Biochemist: Which surface of the target does this nanobody cover?

Structural biologist: A mostly helical face of a DUF448 domain-containing protein, rich in charged residues and bordered by cysteine-bearing loops. Every structure and binding effect here is computed, not measured.

Biochemist: The target sequence is: MKERKAPVRTCVGCGTARDKRELVRVVRTPEGHVELDGSGKANGRGAYVCPSTDCFDAAAKRRRFTSALRVNLLEDDLERLRRDLEHLLEDRMATQGR

The starting nanobody is: EVQLVESGGGLVQPGGSLRLSCAASGFLIMYYEMSWVRQAPGKGLEWIGRINTWGSTEYNPSLQSLVTISRDNSKNTLYLQMNSLRAEDTATYYCARVNGLRVYFDYWGQGTTVTVSS

Predicted starting complex, target first:
Amino acid sequence: MKERKAPVRTCVGCGTARDKRELVRVVRTPEGHVELDGSGKANGRGAYVCPSTDCFDAAAKRRRFTSALRVNLLEDDLERLRRDLEHLLEDRMATQGR
Amino acid sequence: EVQLVESGGGLVQPGGSLRLSCAASGFLIMYYEMSWVRQAPGKGLEWIGRINTWGSTEYNPSLQSLVTISRDNSKNTLYLQMNSLRAEDTATYYCARVNGLRVYFDYWGQGTTVTVSS
């Protein structure tokens, strides 16, 4: 019987703490770029969000990515990140089968 | 291709109950906030309620005692249970996927018609 706990992170959208592997990481790289970090290993300041569009949208509307990443995000940045999240979720559908 | 297909509409007597279904394809509803809206003949759209990815619901206050939104993630299907139906509930019912960033519905079903008549 194994009782290992993975690192826990809080979703900036809903405030729920989860195993960080259940979350999507958004990173501000040292170069200042903001992107989804699929590996979880990219260098830079990170923020976590549930793999759901409603948590992403809540975080964006409340400027939680801006505060967590200490960066000024424009609407175009948020729209690009949301589209990237949608693609990630579509990829999960493909790998889960039917 | 994202598609939403409503079903379960039809003719029902006043006081009756009906459960509508919305089958989703091209995406997993477990990752999206979903909503039900309706449109009575000759009227504008009326929001019924929504369900978020965690199962939390919010309803139009005028309807909250009469409706229940639920979903079955394993069937990728959204449901609307309606009780104590009245003639004024006659409408076409749509399910929709919510885009909360731009505050609109990005995909809609074709609708299913409910007629409440004695």
């Amino acid at each position: 019987m194994k009782e290992r706990k993975a690192p826990v992170r809080t979703c900036v959208g809903c405030g729920t703490a989860r195993d960080k592997r259940e979350l999507v990481r958004v990173v501000r790289t040292p170069e200042g770029h903001v992107e989804l970090d699929g590996s979880g290993k990219a260098n830079g300041r990170g923020a976590y969000v549930c793999p759901s569009t409603d948590c992403f949208d809540a975080a964006a509307k409340r400027r939680r990515f801006t505060s967590a990443l200490r960066v000024n995000l424009l609407e175009d940045d948020l729209e690009r990140l949301r589209r990237d999240l949608e693609h990630l979720l579509e990829d999960r559908m493909a790998t889960q089968g039917r | 291709e994202v598609q939403l297909v409503e079903s379960g509409g039809g003719l029902v007597q006043p006081g009756g109950s009906l459960r509508l279904s919305c089958a989703a394809s091209g995406f997993l509803i477990m990752y999206y906030e979903m909503s039900w809206v309706r449109q009575a003949p000759g009227k504008g759209l009326e929001w019924i309620g929504r369900i978020n990815t965690w199962g939390s619901t919010e309803y139009n206050p005028s309807l909250q005692s009469l409706v229940t939104i639920s979903r079955d993630n394993s069937k990728n299907t959204l449901y609307l249970q309606m009780n104590s139906l009245r003639a004024e509930d006659t409408a076409t019912y749509y399910c929709a996927r919510v885009n909360g960033l731009r505050v609109y519905f990005d995909y809609w079903g074709q609708g299913t018609t409910v007629t409440v008549s004695s």

Numbering runs sequentially along each chain, without an antibody scheme. Each design is made from the best so far, the template.

First, characterise the effect of Y32Q with L101I.

Structural biologist: Tyr32 in CDR1 rests against target Thr53. Leu101 in CDR3 contacts target Leu78, Glu79 and Arg82, and its backbone hydrogen-bonds to Asp57. Predicted binding suffers greatly. No reliable pose emerges, and neither substitution can be blamed alone.

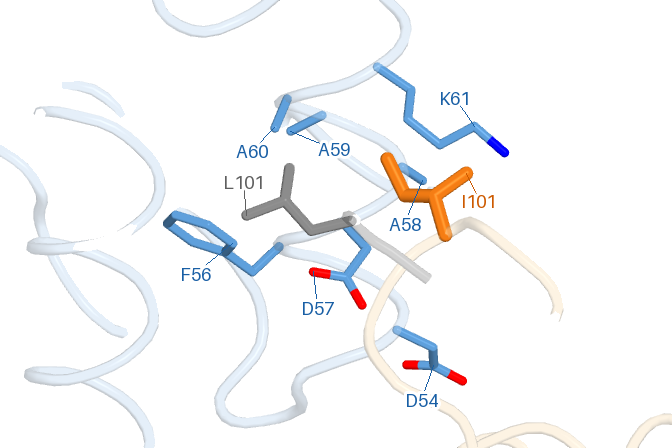
L101I overlaid on the template's pose near target Asp57 and Ala60, with the old side chain gray, the new orange and target residues blue. Only one of the repeated predictions is pictured each time, with dashes for its possible hydrogen bonds; the description keeps to bonds found in a majority of the models.

Biochemist: So if I introduce T53L and W54S in CDR2, does binding go down?

Structural biologist: Binder Thr53 touches target Ser52 and hydrogen-bonds to Asp54, while Trp54 covers target Arg18, Cys50 and Cys55. Predicted binding drops sharply, without a trustworthy pose. Losing a hydroxyl and an aromatic ring together may undermine this loop.

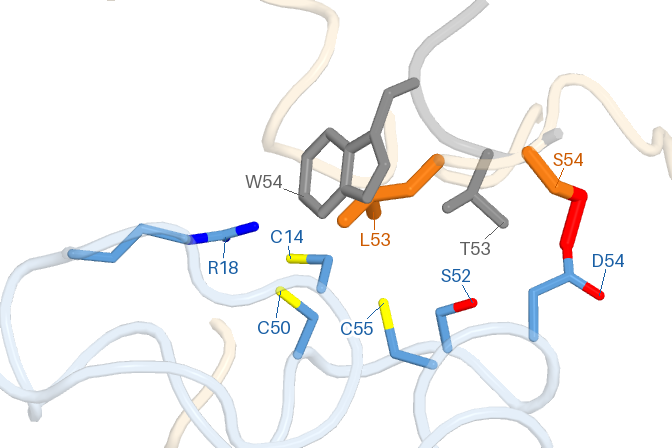
T53L and W54S beside target Arg18, Cys50, Ser52, Asp54 and Cys55.

Biochemist: Would you expect G100L to destabilise the complex?

Structural biologist: Gly100 in CDR3 makes a backbone hydrogen bond to target Asp57. Yes, the complex is predicted to be less stable. Its geometry is uncertain, but a side chain may crowd this close approach.

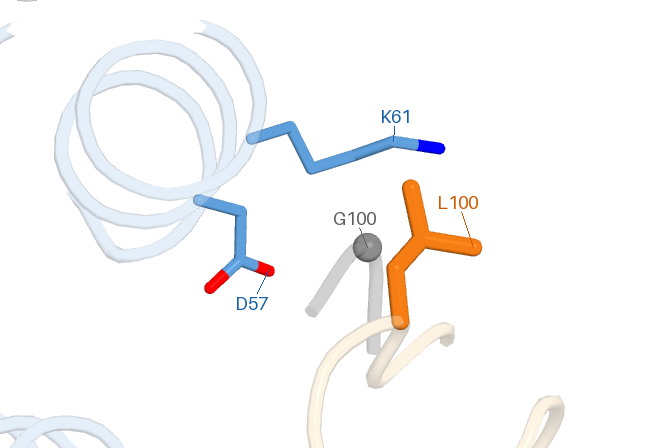
G100L beside target Asp57 and Lys61.

Biochemist: Does V103D make a better or a worse binder?

Structural biologist: Val103 in CDR3 only grazes target Lys61. The prediction is a better binder. Asp103 forms a salt bridge with that lysine, probably explaining the gain. Binder Gly100 adds a backbone hydrogen bond to it too, and Arg102 settles against target Glu75. This becomes the template.

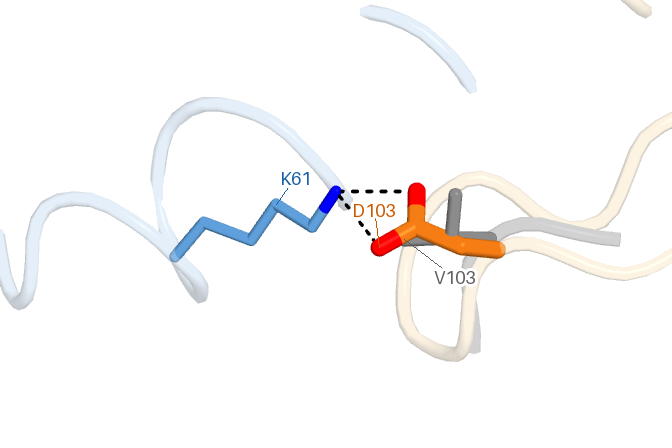
V103D beside target Lys61.

Biochemist: What is the effect of T53N with N99S?

Structural biologist: Binder Thr53 hydrogen-bonds to target Asp54, and Asn99 in CDR3 leans on target Arg82. Modelled binding suffers badly, leaving no dependable structure to explain why.

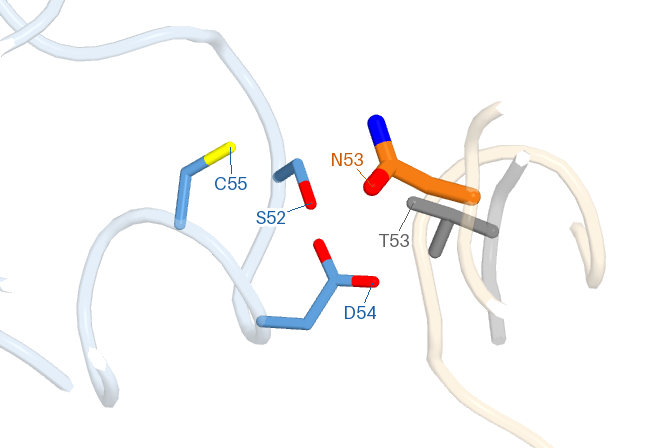
T53N beside target Ser52, Asp54 and Cys55.

Biochemist: If I introduce R97N and R102Y in CDR3, does binding fall?

Structural biologist: Arg97 forms a salt bridge with target Glu86, and Arg102 with target Glu75 and Glu79. Yes, predicted binding falls steeply. The pose is unresolved, but removing two positive charges facing an acidic helix is a plausible cause.

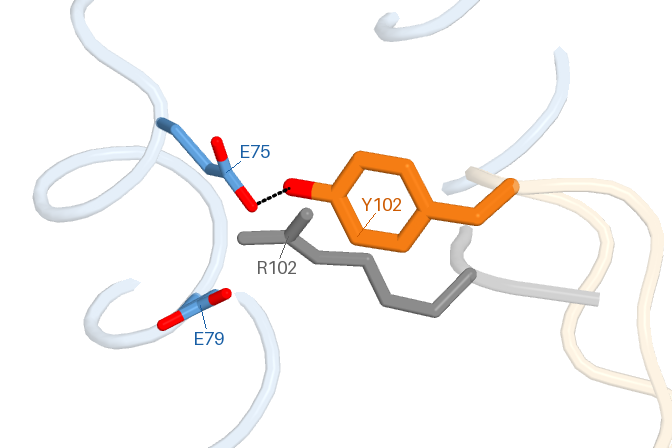
R102Y beside target Glu75 and Glu79.

Biochemist: Would Y31D with L101N destabilise the complex?

Structural biologist: Tyr31 in CDR1 touches target Leu89 and pairs backbones with target Thr53; Leu101 lies against target Leu78, Glu79 and Arg82. Strong destabilisation is predicted, with no convincing pose. Small polar residues probably replace those hydrophobic contacts poorly.

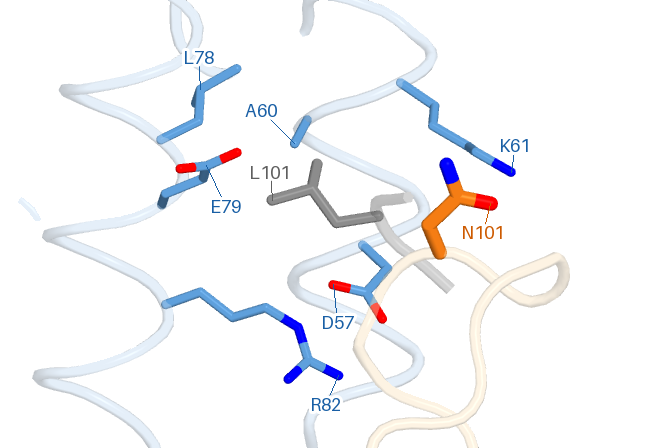
L101N overlaid on the template's pose near target Leu78, Glu79 and Arg82.

Biochemist: Is the binder better or worse with R102K?

Structural biologist: Arg102 pairs with target Glu75 and Glu79. Predicted binding stays comparable. Lysine keeps both salt bridges, suggesting that charge matters more than shape here. Elsewhere, Tyr31 gains contact with target Pro51, and Tyr32 loses target Glu86. The template keeps arginine.

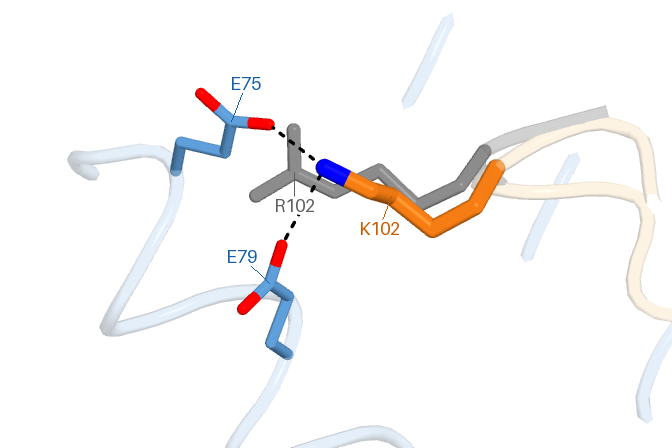
R102K beside target Glu75 and Glu79.

Biochemist: Characterise the effect of Y31L.

Structural biologist: Tyr31 meets target Thr53 and Leu89. Binding is predicted to suffer. Leucine still touches Leu89 and keeps one hydrogen bond to target Thr53, but loses the backbone pairing. Binder Arg97 loses its salt bridge, and Asn99 and Arg102 lose packing, so the disturbance seems to reach CDR3.

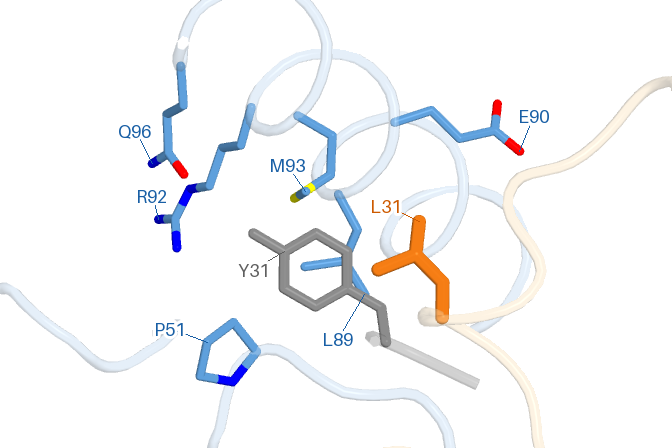
Y31L near target Pro51, Leu89 and Met93.

Biochemist: With L101E and R102Y, does binding go down?

Structural biologist: Leu101 sits against target Leu78, and Arg102 bridges the nearby target Glu75 and Glu79. Yes, computed binding drops heavily. No pose is credible, but adding an acid while removing a positive charge probably creates repulsion.

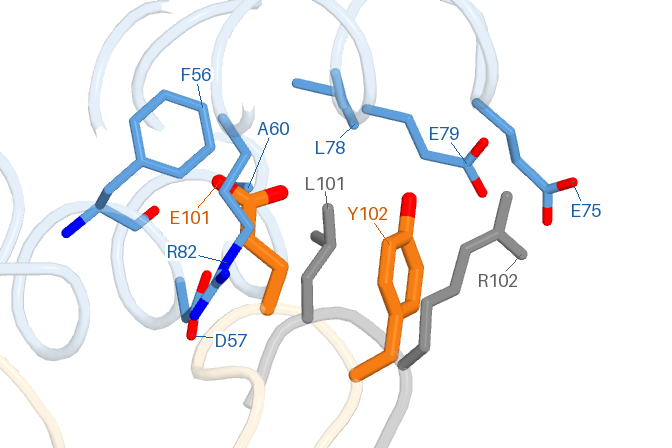
L101E and R102Y overlaid on the template's pose near target Glu75, Leu78 and Glu79.

Biochemist: Would you expect G26Y with R102Q to destabilise the complex?

Structural biologist: Gly26 in CDR1 just brushes target Glu90 and Met93, while Arg102 holds its two salt bridges. The modelled complex is greatly destabilised. Tyr26 only skims Met93; Gln102 hydrogen-bonds to target Glu79 but forms no salt bridge. Lost charge is the likelier cause, though the tyrosine could contribute.

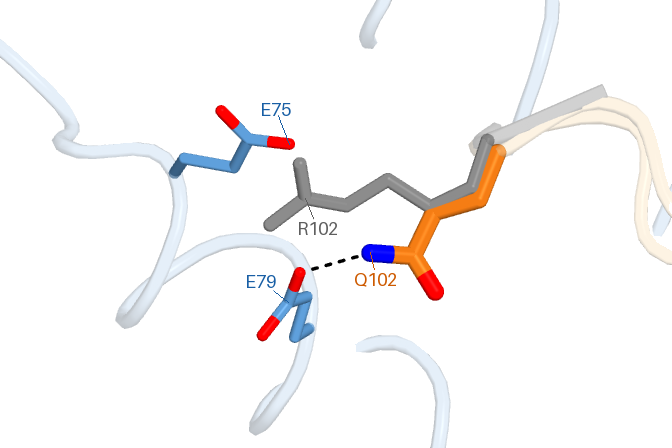
R102Q beside target Glu75 and Glu79.

Biochemist: Does T53R give a better or a worse binder?

Structural biologist: Binder Thr53 nestles against target Ser52 and Asp54. A far worse binder is predicted, with no settled pose. Despite the nearby acid, arginine may be too long to fit.

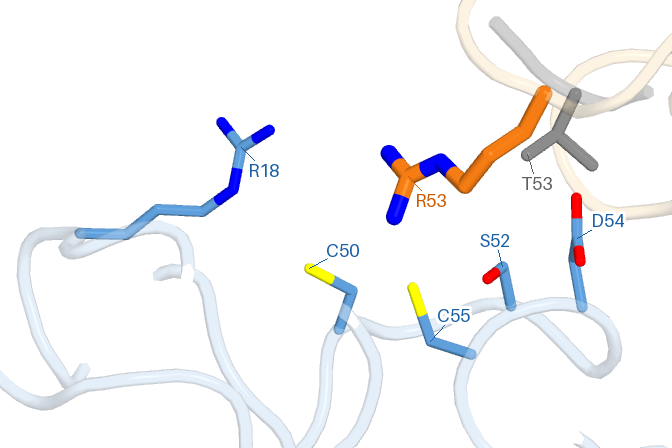
T53R near target Arg18, Ser52 and Asp54.

Biochemist: How do Y31R and T53H together affect binding?

Structural biologist: Tyr31 contacts target Thr53 and Leu89; binder Thr53 bonds to target Asp54. Predicted binding improves. Arg31 retains the backbone pairing and Leu89 contact, while touching target Pro51 and hydrogen-bonding to its backbone. His53 hydrogen-bonds to target Ser52 and Asp54 and contacts Cys50 and Cys55. Binder Trp54 leaves Cys55 and gains packing against target Thr16 and Arg18. The added hydrogen bonds may explain the gain, though neither substitution is isolated. Both enter the template.

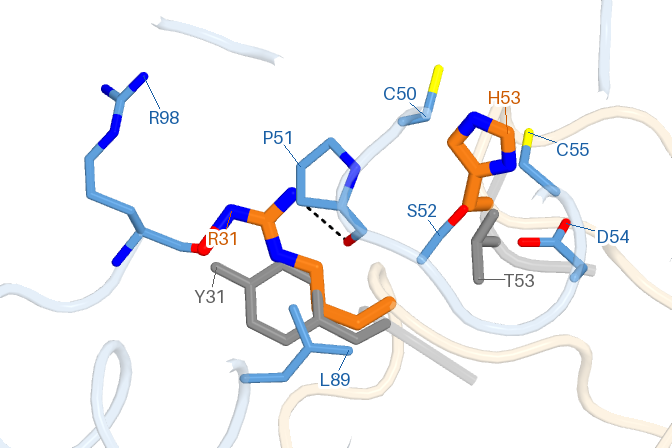
Y31R and T53H among target Pro51, Ser52, Asp54 and Leu89.

Biochemist: So if I introduce H53S and W54H, does binding go down?

Structural biologist: His53 has the contacts just described, and Trp54 now covers target Cys14, Thr16 and Arg18. No, predicted binding goes up. Ser53 keeps the hydrogen bonds with less packing, and His54 lies against target Cys14 and Cys55. Perhaps the smaller pair fits more easily, but the contacts don't settle it. This is the new template.

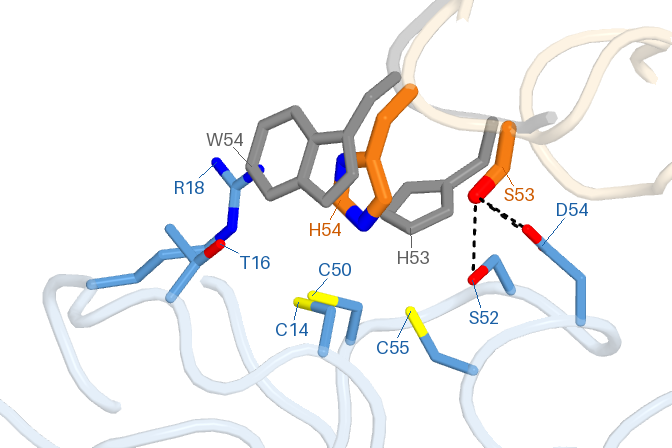
H53S and W54H among target Cys14, Ser52, Asp54 and Cys55.

Biochemist: Would G26Y with G100K destabilise the complex?

Structural biologist: Gly26 scarcely reaches target Glu90 and Met93, whereas Gly100's backbone bonds to target Asp57 and Lys61. Yes, severe destabilisation is expected. The binder shifts, neither new residue holds a lasting contact, and Leu101 loses target Glu79. As with G100L, a side chain at position 100 may obstruct the backbone's approach.

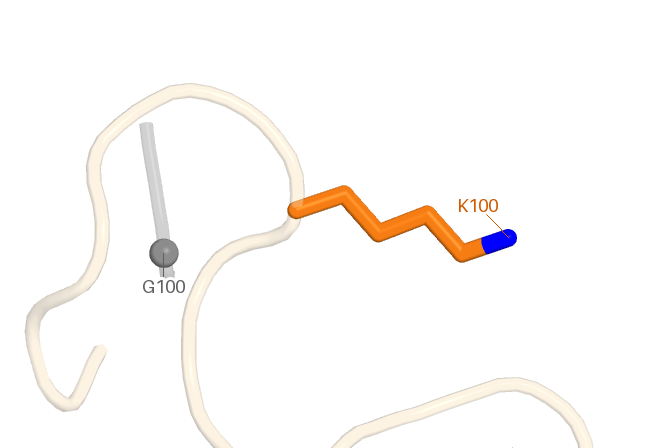
G100K, with the template overlaid on the new pose and no target residue near enough to draw.

Biochemist: Is S53P better or worse?

Structural biologist: Ser53 hydrogen-bonds to target Ser52 and Asp54, also reaching the latter through its backbone. Predicted binding is far worse, with no reliable pose. Proline lacks both the hydroxyl and the backbone NH, and may also distort the loop.

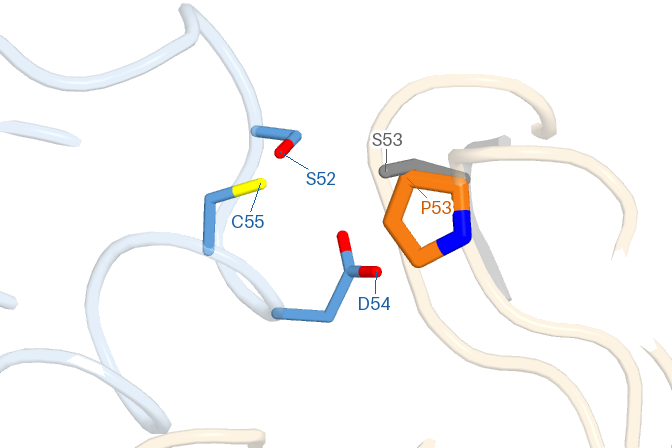
S53P overlaid on the template's pose near target Ser52, Asp54 and Cys55.

Biochemist: Which design ranks highest overall?

Structural biologist: The one carrying Y31R, T53S, W54H and V103D relative to the start. Its predicted binding is far better than the starting nanobody's, and its interface is confidently modelled.

Its sequence is: EVQLVESGGGLVQPGGSLRLSCAASGFLIMRYEMSWVRQAPGKGLEWIGRINSHGSTEYNPSLQSLVTISRDNSKNTLYLQMNSLRAEDTATYYCARVNGLRDYFDYWGQGTTVTVSS

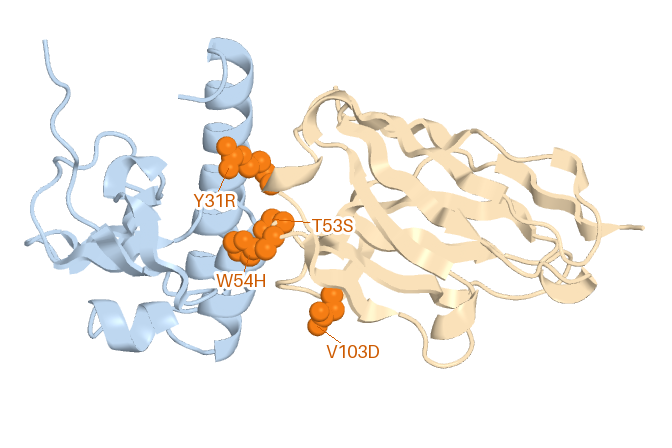
The final complex, with the target pale blue, the binder pale orange and side chains that differ from the start as orange spheres.

Biochemist: What does this target want from a binder?

Structural biologist: In CDR3, the predictions favour complementary charges: arginine or lysine at 102 for target Glu75 and Glu79, aspartate at 103 for target Lys61, and probably Arg97 for target Glu86. Between them they favour Gly100 for close backbone contact and Leu101 for hydrophobic packing, although positions 97 and 101 never change alone.

In CDR1, they favour a large residue at 31, arginine or tyrosine, that reaches target Leu89 and preserves backbone pairing. In CDR2, they favour serine, histidine or threonine at 53, hydrogen-bonding to target Asp54, with Ser53 beside His54 the best combination.

They argue against arginine or proline at binder position 53, leucine at 31, bulk at 100, polar residues at 101 and losing the positive charge at 102.